Biochemist: What surface of the target, the ATP synthase epsilon chain from Chloroflexota, does this nanobody cover?

Structural biologist: It lies across a patch of beta strands and loops, beside a helical region. All structures and binding outcomes here are predictions, and experiments might disagree.

Biochemist: The target reads: MSFTLEIVTPERLTWSGEATALVLPTVDGEVGILPKHEPYVTVLGLGEGRITTKDGGVELLAIIGGFVQVRPDRVLVLAESADLAADLDLTAIEKAKAEAEQALAQVDQADPGAVATARAAMARALLHLNVAERRRRRG

The starting binder reads: QVQLQESGGGLVQPGGSLRLSCAASGSSVRMYSAGWYRQAPGKQRELVAAIFSSGRTIYADSVKGRFTISRDNAKNTVYLQMNSLKPEDTAVYYCTAAVTLSLTNYWGQGTQVTVSS

Modelled complex:
Amino acid sequence: MSFTLEIVTPERLTWSGEATALVLPTVDGEVGILPKHEPYVTVLGLGEGRITTKDGGVELLAIIGGFVQVRPDRVLVLAESADLAADLDLTAIEKAKAEAEQALAQVDQADPGAVATARAAMARALLHLNVAERRRRRG
Amino acid sequence: QVQLQESGGGLVQPGGSLRLSCAASGSSVRMYSAGWYRQAPGKQRELVAAIFSSGRTIYADSVKGRFTISRDNAKNTVYLQMNSLKPEDTAVYYCTAAVTLSLTNYWGQGTQVTVSS
């Protein structure tokens, strides 16, 4: 038993296919979605997504913000950013992490918006690193 | 600090219309995605409508065709146009938005919508 899953960002269709399970980071915590799940709409957080494909494989991805619409036979994820672990470049991630660390060190602590932006960049870099490392350990 | 302020709620007769507004204010504010939730007494909070940074929208089935979410990026404001209102739409409506792509959405204080004859 499976459901149709689409993961879409403003730029592209990141993933499309049949899934038997989906785990997503939401503002209410991590949510697991199985076939014939009751209708459900919520806001995505920042975290790891996991797709169990129809063939039993697992696809990991980094999810950053957005919304999910769940129906019994179909799930639509509208993410501000979604990157498959298989597509992540560790060298680029380490560079992004270093840049985020520098931005945090230089940020004006009296500017809450700038602080939040710098922290968000760091959180994104760490998420990508964690997702990439988890794929490597499984793989 | 980022703050979200809802307005436009009130008492309306069945079949009537209201337009809710949610304005984001604060330093370095840019609205990425936003949504409207509602909570009726004794019920769980539910997402009513959401708008993606691209302008794509999602609606709960119970409001499709009656409600329209839109945004004005220049004003950092999101709107909910509510038409053909029914008594079951009675709830406190909360705005939420991701304004800096942070881990935490910002929430408004809520605005009451009451649909009663």

Numbering is sequential along each chain, with no antibody scheme. What happens with the binder substitutions I58L in CDR2 and L103G in CDR3?

Structural biologist: That variant scores above the start and becomes the working design. L58 keeps the target's Q69 and L78 but loses F67. Where L103 rested on the target's L46, glycine only grazes the surface, while the binder's L101 and S102 reach helical R124 and A120. Removing bulk may let CDR3 settle, though neither substitution is isolated.

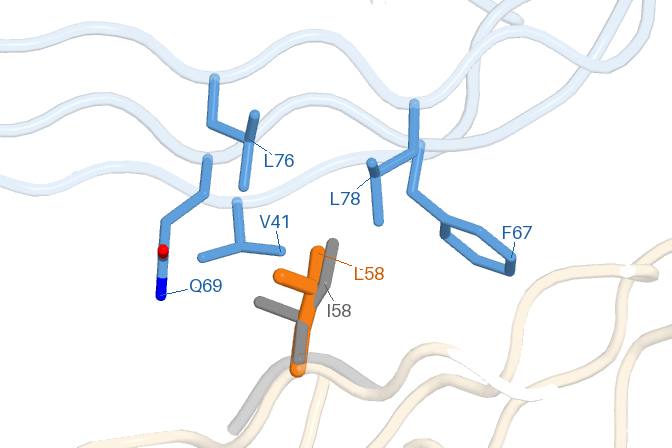
I58L near the target's F67, Q69 and L78, with the old side chain gray, the new one orange and target residues blue. Here and below, any dashes link polar atoms that lie close in one sampled model; the description keeps to bonds found in a majority of the models.

Biochemist: And S33E in CDR1, with L101I?

Structural biologist: It scores far below the working design, with no reliable pose. S33 lay against the target's F67 and E80, and L101 against E80 and R124. A glutamate beside E80 could be repelled, though the isoleucine may contribute.

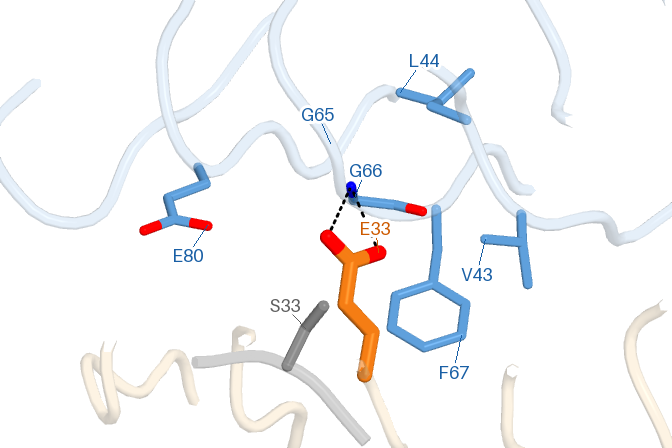
S33E beside the target's G66, F67 and E80.

Biochemist: What about S54G with L101K?

Structural biologist: This also scores far below, and its placement is uncertain. S54 touched the target's P10, and glycine may loosen CDR2. Lysine puts a positive charge where leucine met the target's R124. Either could be responsible.

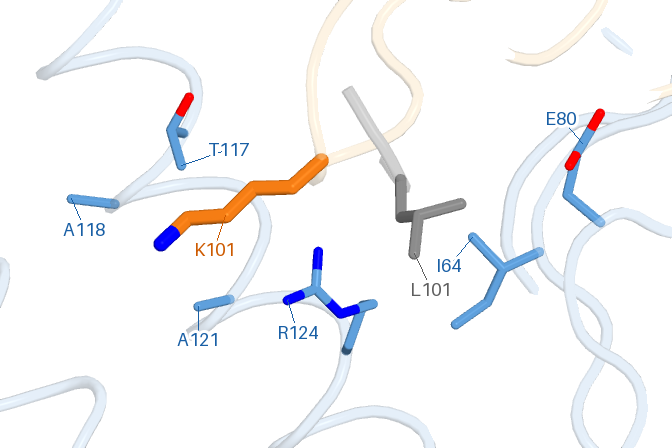
L101K, overlaid on the earlier pose, near the target's I64, E80 and R124.

Biochemist: How do F52Y and S53K fare in CDR2?

Structural biologist: They score far below, without a dependable pose. F52 nestled among the target's P10, L78 and A79, where an added hydroxyl may not fit. S53 hydrogen-bonded to the target's E80 through backbone and side chain, a geometry that a long lysine may not reproduce despite its complementary charge.

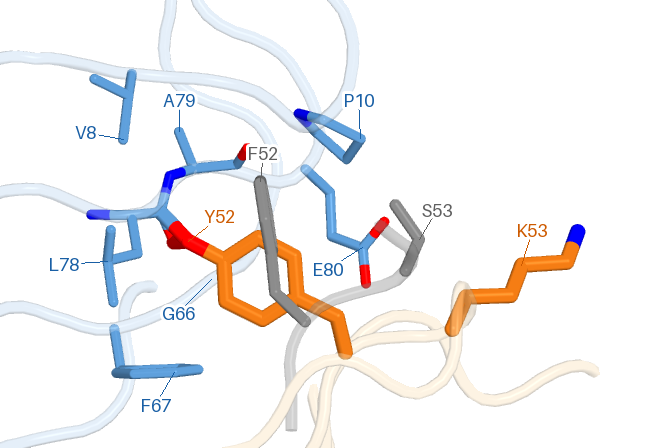
F52Y and S53K near the target's P10, L78 and E80.

Biochemist: Suppose F52M comes with L101A.

Structural biologist: The pair scores level with the working design and is not kept. Flexible methionine retains the target's L78, A79 and E80, trading T9 and P10 for G66 and F67. A101 loses leucine's backbone hydrogen bond to the target's R124. Both may be tolerated, or their effects may cancel.

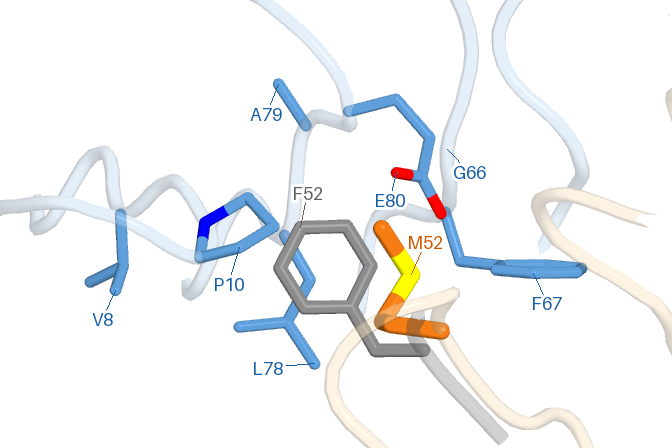
F52M among the target's G66, F67, L78 and E80.

Biochemist: What do S28E in CDR1 and S54P do?

Structural biologist: That variant scores below the working design. E28 loses serine's contact with the target's G113. P54 still meets the target's P10, but neighbouring S53 loses its side-chain hydrogen bond to E80, perhaps because proline constrains the loop.

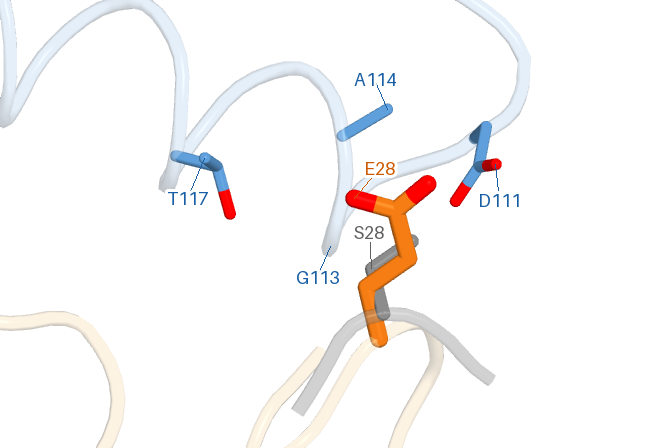
S28E near the target's D111 and G113.

Biochemist: And F52M paired with S102T?

Structural biologist: It scores about the same, so nothing is carried forward. M52 again shifts toward the target's G66 and F67. T102 touches the target's A120 as serine did, while the binder's L101 lets go of R124, suggesting that contact is dispensable.

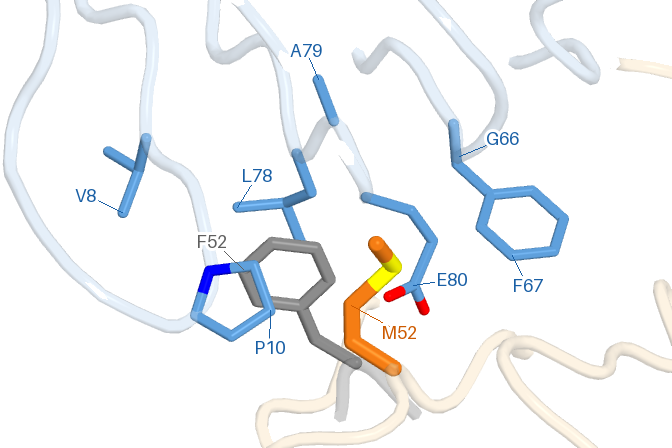
F52M beside the target's G66, F67 and L78.

Biochemist: What does S53H do alone?

Structural biologist: It scores below the working design. The binder takes a different pose, and histidine only brushes the target's E80, losing both of serine's hydrogen bonds. A small hydroxyl side chain seems to suit this spot better than a ring.

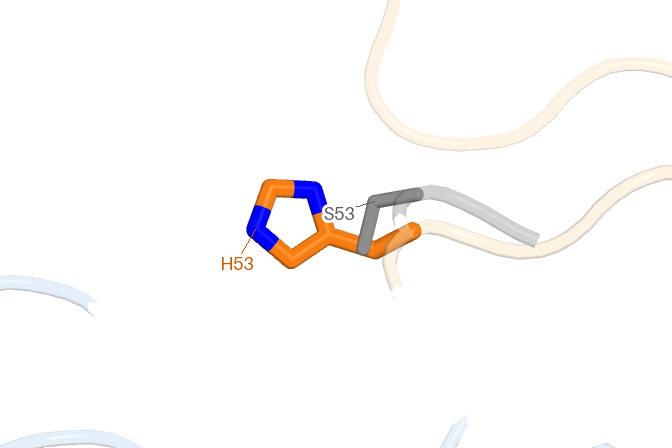
S53H, with the old binder overlaid on the new pose and no target residue close enough to draw.

Biochemist: How about F52M with L58I?

Structural biologist: This one scores above, and both substitutions enter the working design. M52 contacts the target's G66 and F67, and the restored I58 adds V41 and F67 to leucine's Q69 and L78. The two may pack well together on this largely hydrophobic face. Methionine's earlier pairings were neutral, but neither substitution is isolated here.

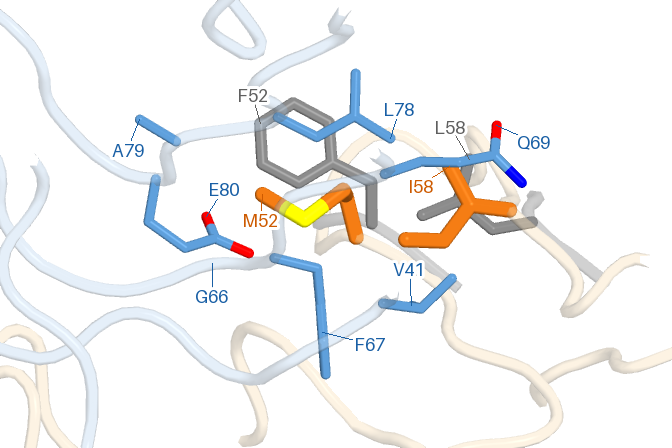
F52M and L58I over the target's V41, F67, Q69 and L78.

Biochemist: Then S33T by itself?

Structural biologist: It scores above the working design and is kept. Threonine preserves serine's backbone hydrogen bond to the target's E80 and adds bonds to E80 and the G66 backbone. It also packs against V43 in place of F67, and the binder's framework Y37 bonds to the V43 backbone. A hydroxyl plus a methyl appears to serve both the polar and greasy parts of this site.

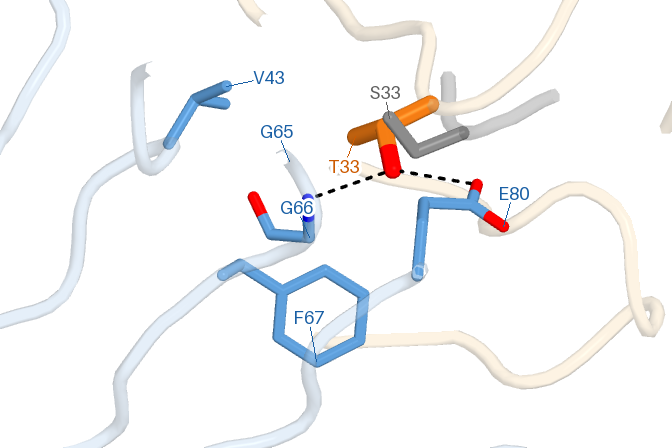
S33T among the target's V43, G66 and E80.

Biochemist: What comes of M52L with S53E?

Structural biologist: They score far below, with no trustworthy pose. Branched leucine may fit poorly where methionine lay among the target's P10, F67 and L78. Glutamate replaces a hydrogen-bond partner of the target's E80 with a like charge, a plausible but unseparated cause.

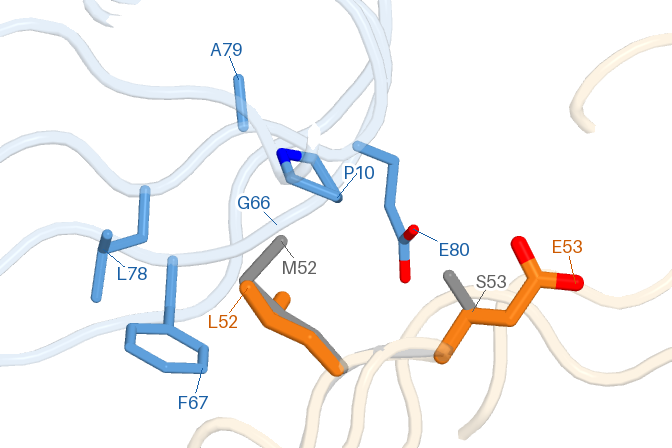
M52L and S53E, overlaid on the earlier pose, near the target's F67, L78 and E80.

Biochemist: And R56N alone, in CDR2?

Structural biologist: It scores on a par with the working design and is not adopted. Asparagine touches the target's L78 just as arginine did, so the positive charge seems unnecessary.

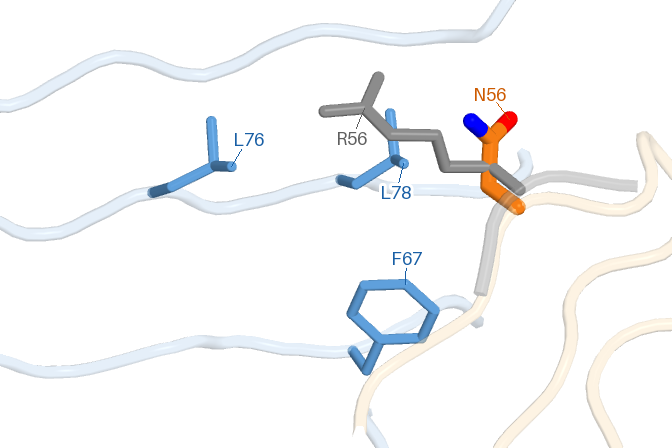
R56N near the target's F67, L76 and L78.

Biochemist: What if R56N joins A98L, T100V and L101A in CDR3?

Structural biologist: The variant scores above, and all four pass into the working design. The pose shifts, with N56 still on the target's L78. L98 reaches the target's G45 and I64, where alanine had no stable contact. V100 keeps A120 and exchanges A116 for L46, while A101 leaves I64, E80 and R124 for R119. Added hydrophobic packing by L98 and V100 is a reasonable explanation, though neither is tested alone.

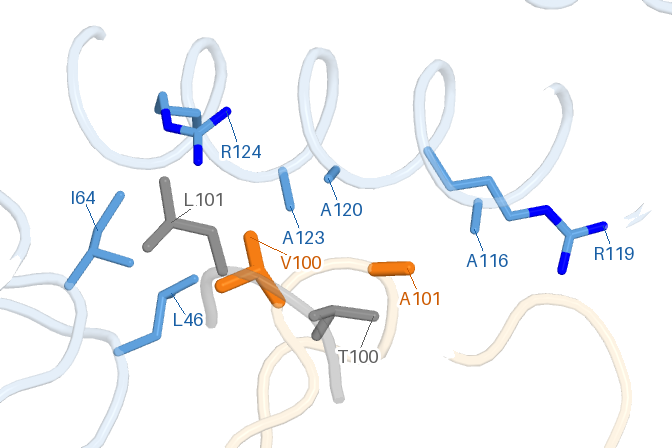
L101A and T100V, with the old binder overlaid on the new pose, near the target's L46, R119 and A120.

Biochemist: How does Y32W in CDR1 do with G103D?

Structural biologist: The pair scores below the working design. Tryptophan adds the target's I64 and A120 to tyrosine's E80 contact, but the binder's V100 loses L46 and A101 loses R119. D103, like glycine, hardly meets the target's L46. The larger ring may displace CDR3, or the charge may be unwelcome near leucine.

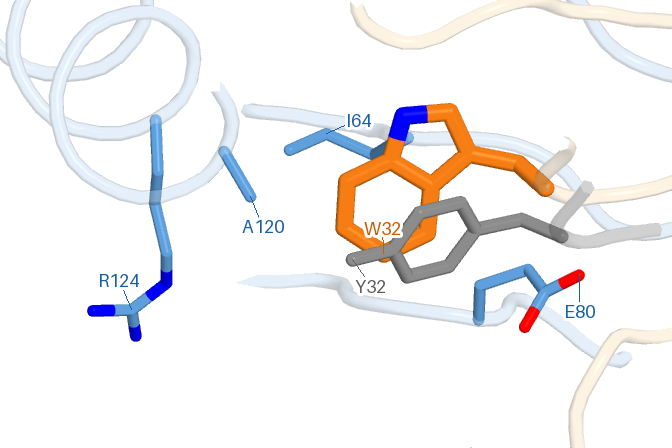
Y32W near the target's I64, E80 and A120.

Biochemist: And V29Y in CDR1, with G103Y?

Structural biologist: It scores much the same and is left aside. Both old residues only skimmed the target. Y29 now rests on the target's A116 and hydrogen-bonds to R119, and Y103 lies against A123 and L126. These added contacts don't explain the unchanged result.

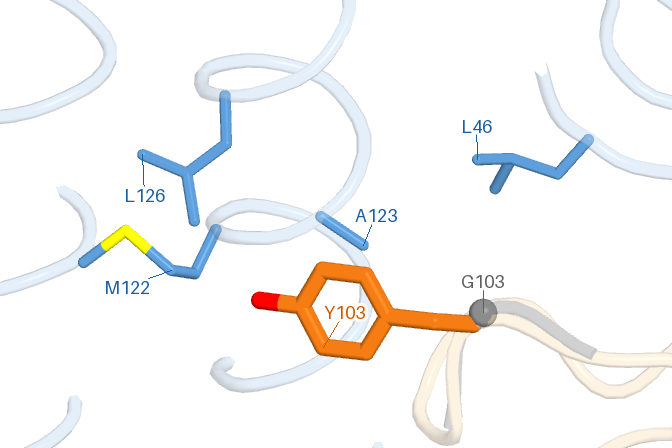
G103Y near the target's L46, A123 and L126.

Biochemist: What about I58R?

Structural biologist: It scores level, so isoleucine stays. Arginine keeps the target's V41 and F67, presumably through its aliphatic stem, and hydrogen-bonds to Q69 where isoleucine simply packed.

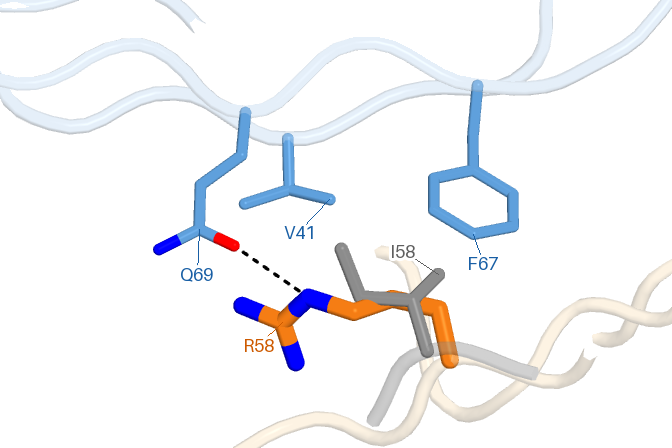
I58R beside the target's V41, F67 and Q69.

Biochemist: How do T33I and N56D fare?

Structural biologist: They score far below the working design. Isoleucine still contacts the target's V43 and G66, but threonine's hydrogen bonds to G66 and E80 are gone. D56 loses asparagine's contact with the target's L78. The missing hydroxyl probably matters, though the new charge may too.

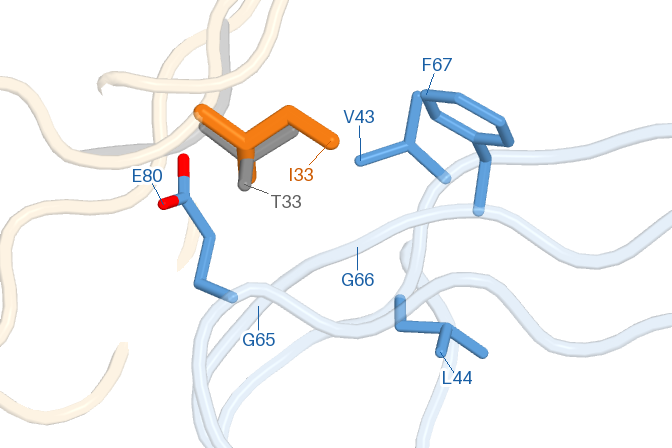
T33I among the target's V43, G66, F67 and E80.

Biochemist: And S28E, Y32I, T33I and S53Y together?

Structural biologist: That variant scores far below as well. E28 and I32 keep their predecessors' contacts with the target's A116 and E80, respectively. But I33 and Y53 give up their hydrogen bonds to E80, and a new one from the binder's S54 apparently cannot compensate. No single substitution can be blamed.

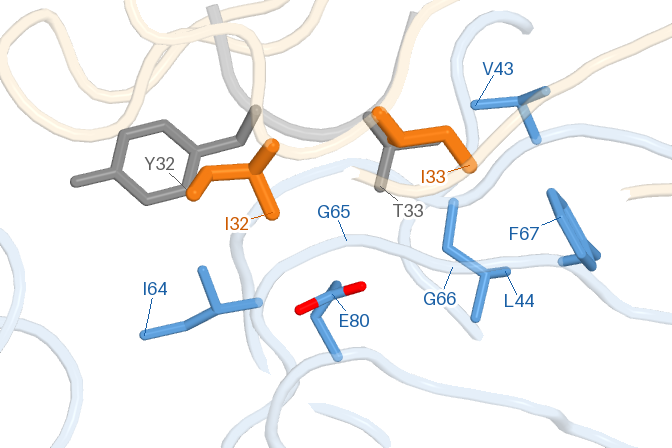
T33I and Y32I near the target's V43, I64 and E80.

Biochemist: Which design comes out best overall?

Structural biologist: The one carrying S33T, F52M, R56N, A98L, T100V, L101A and L103G. It scores far above the start, with a confidently predicted interface.

Its sequence is: QVQLQESGGGLVQPGGSLRLSCAASGSSVRMYTAGWYRQAPGKQRELVAAIMSSGNTIYADSVKGRFTISRDNAKNTVYLQMNSLKPEDTAVYYCTALVVASGTNYWGQGTQVTVSS

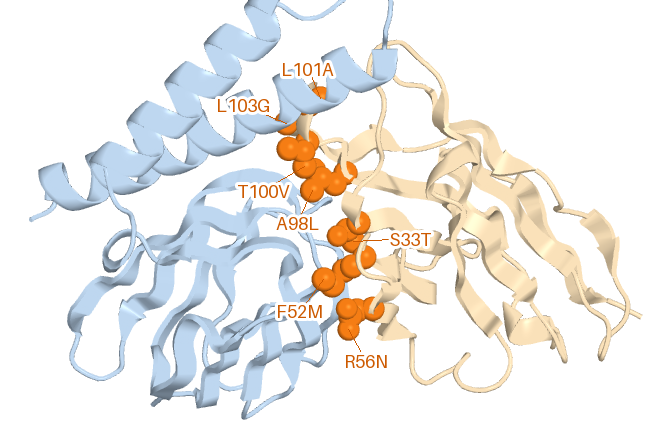
The final complex, with the target pale blue, the binder pale orange and side chains that differ from the start as orange spheres.

Biochemist: So what does this target want from a binder?

Structural biologist: The predictions favor small hydroxyl side chains around the target's E80: threonine at binder position 33, which also bonds to the G66 backbone, and serine at 53. They favor methionine at 52 with isoleucine at 58 over the target's F67 and nearby strands, although arginine is tolerated at 58. In CDR3, they favor leucine at 98 and valine at 100 against the target's I64, L46 and A120, as part of a combined change. The binder's framework supports this, with Y37 bonding to the target's T42 and V43, and R45 forming a salt bridge with D28.

The predictions argue against losing the hydroxyl at 33 or 53, or putting bulky or acidic residues there, though most of that evidence comes from combined substitutions. Extra contacts toward the helices are not enough by themselves to improve predicted binding.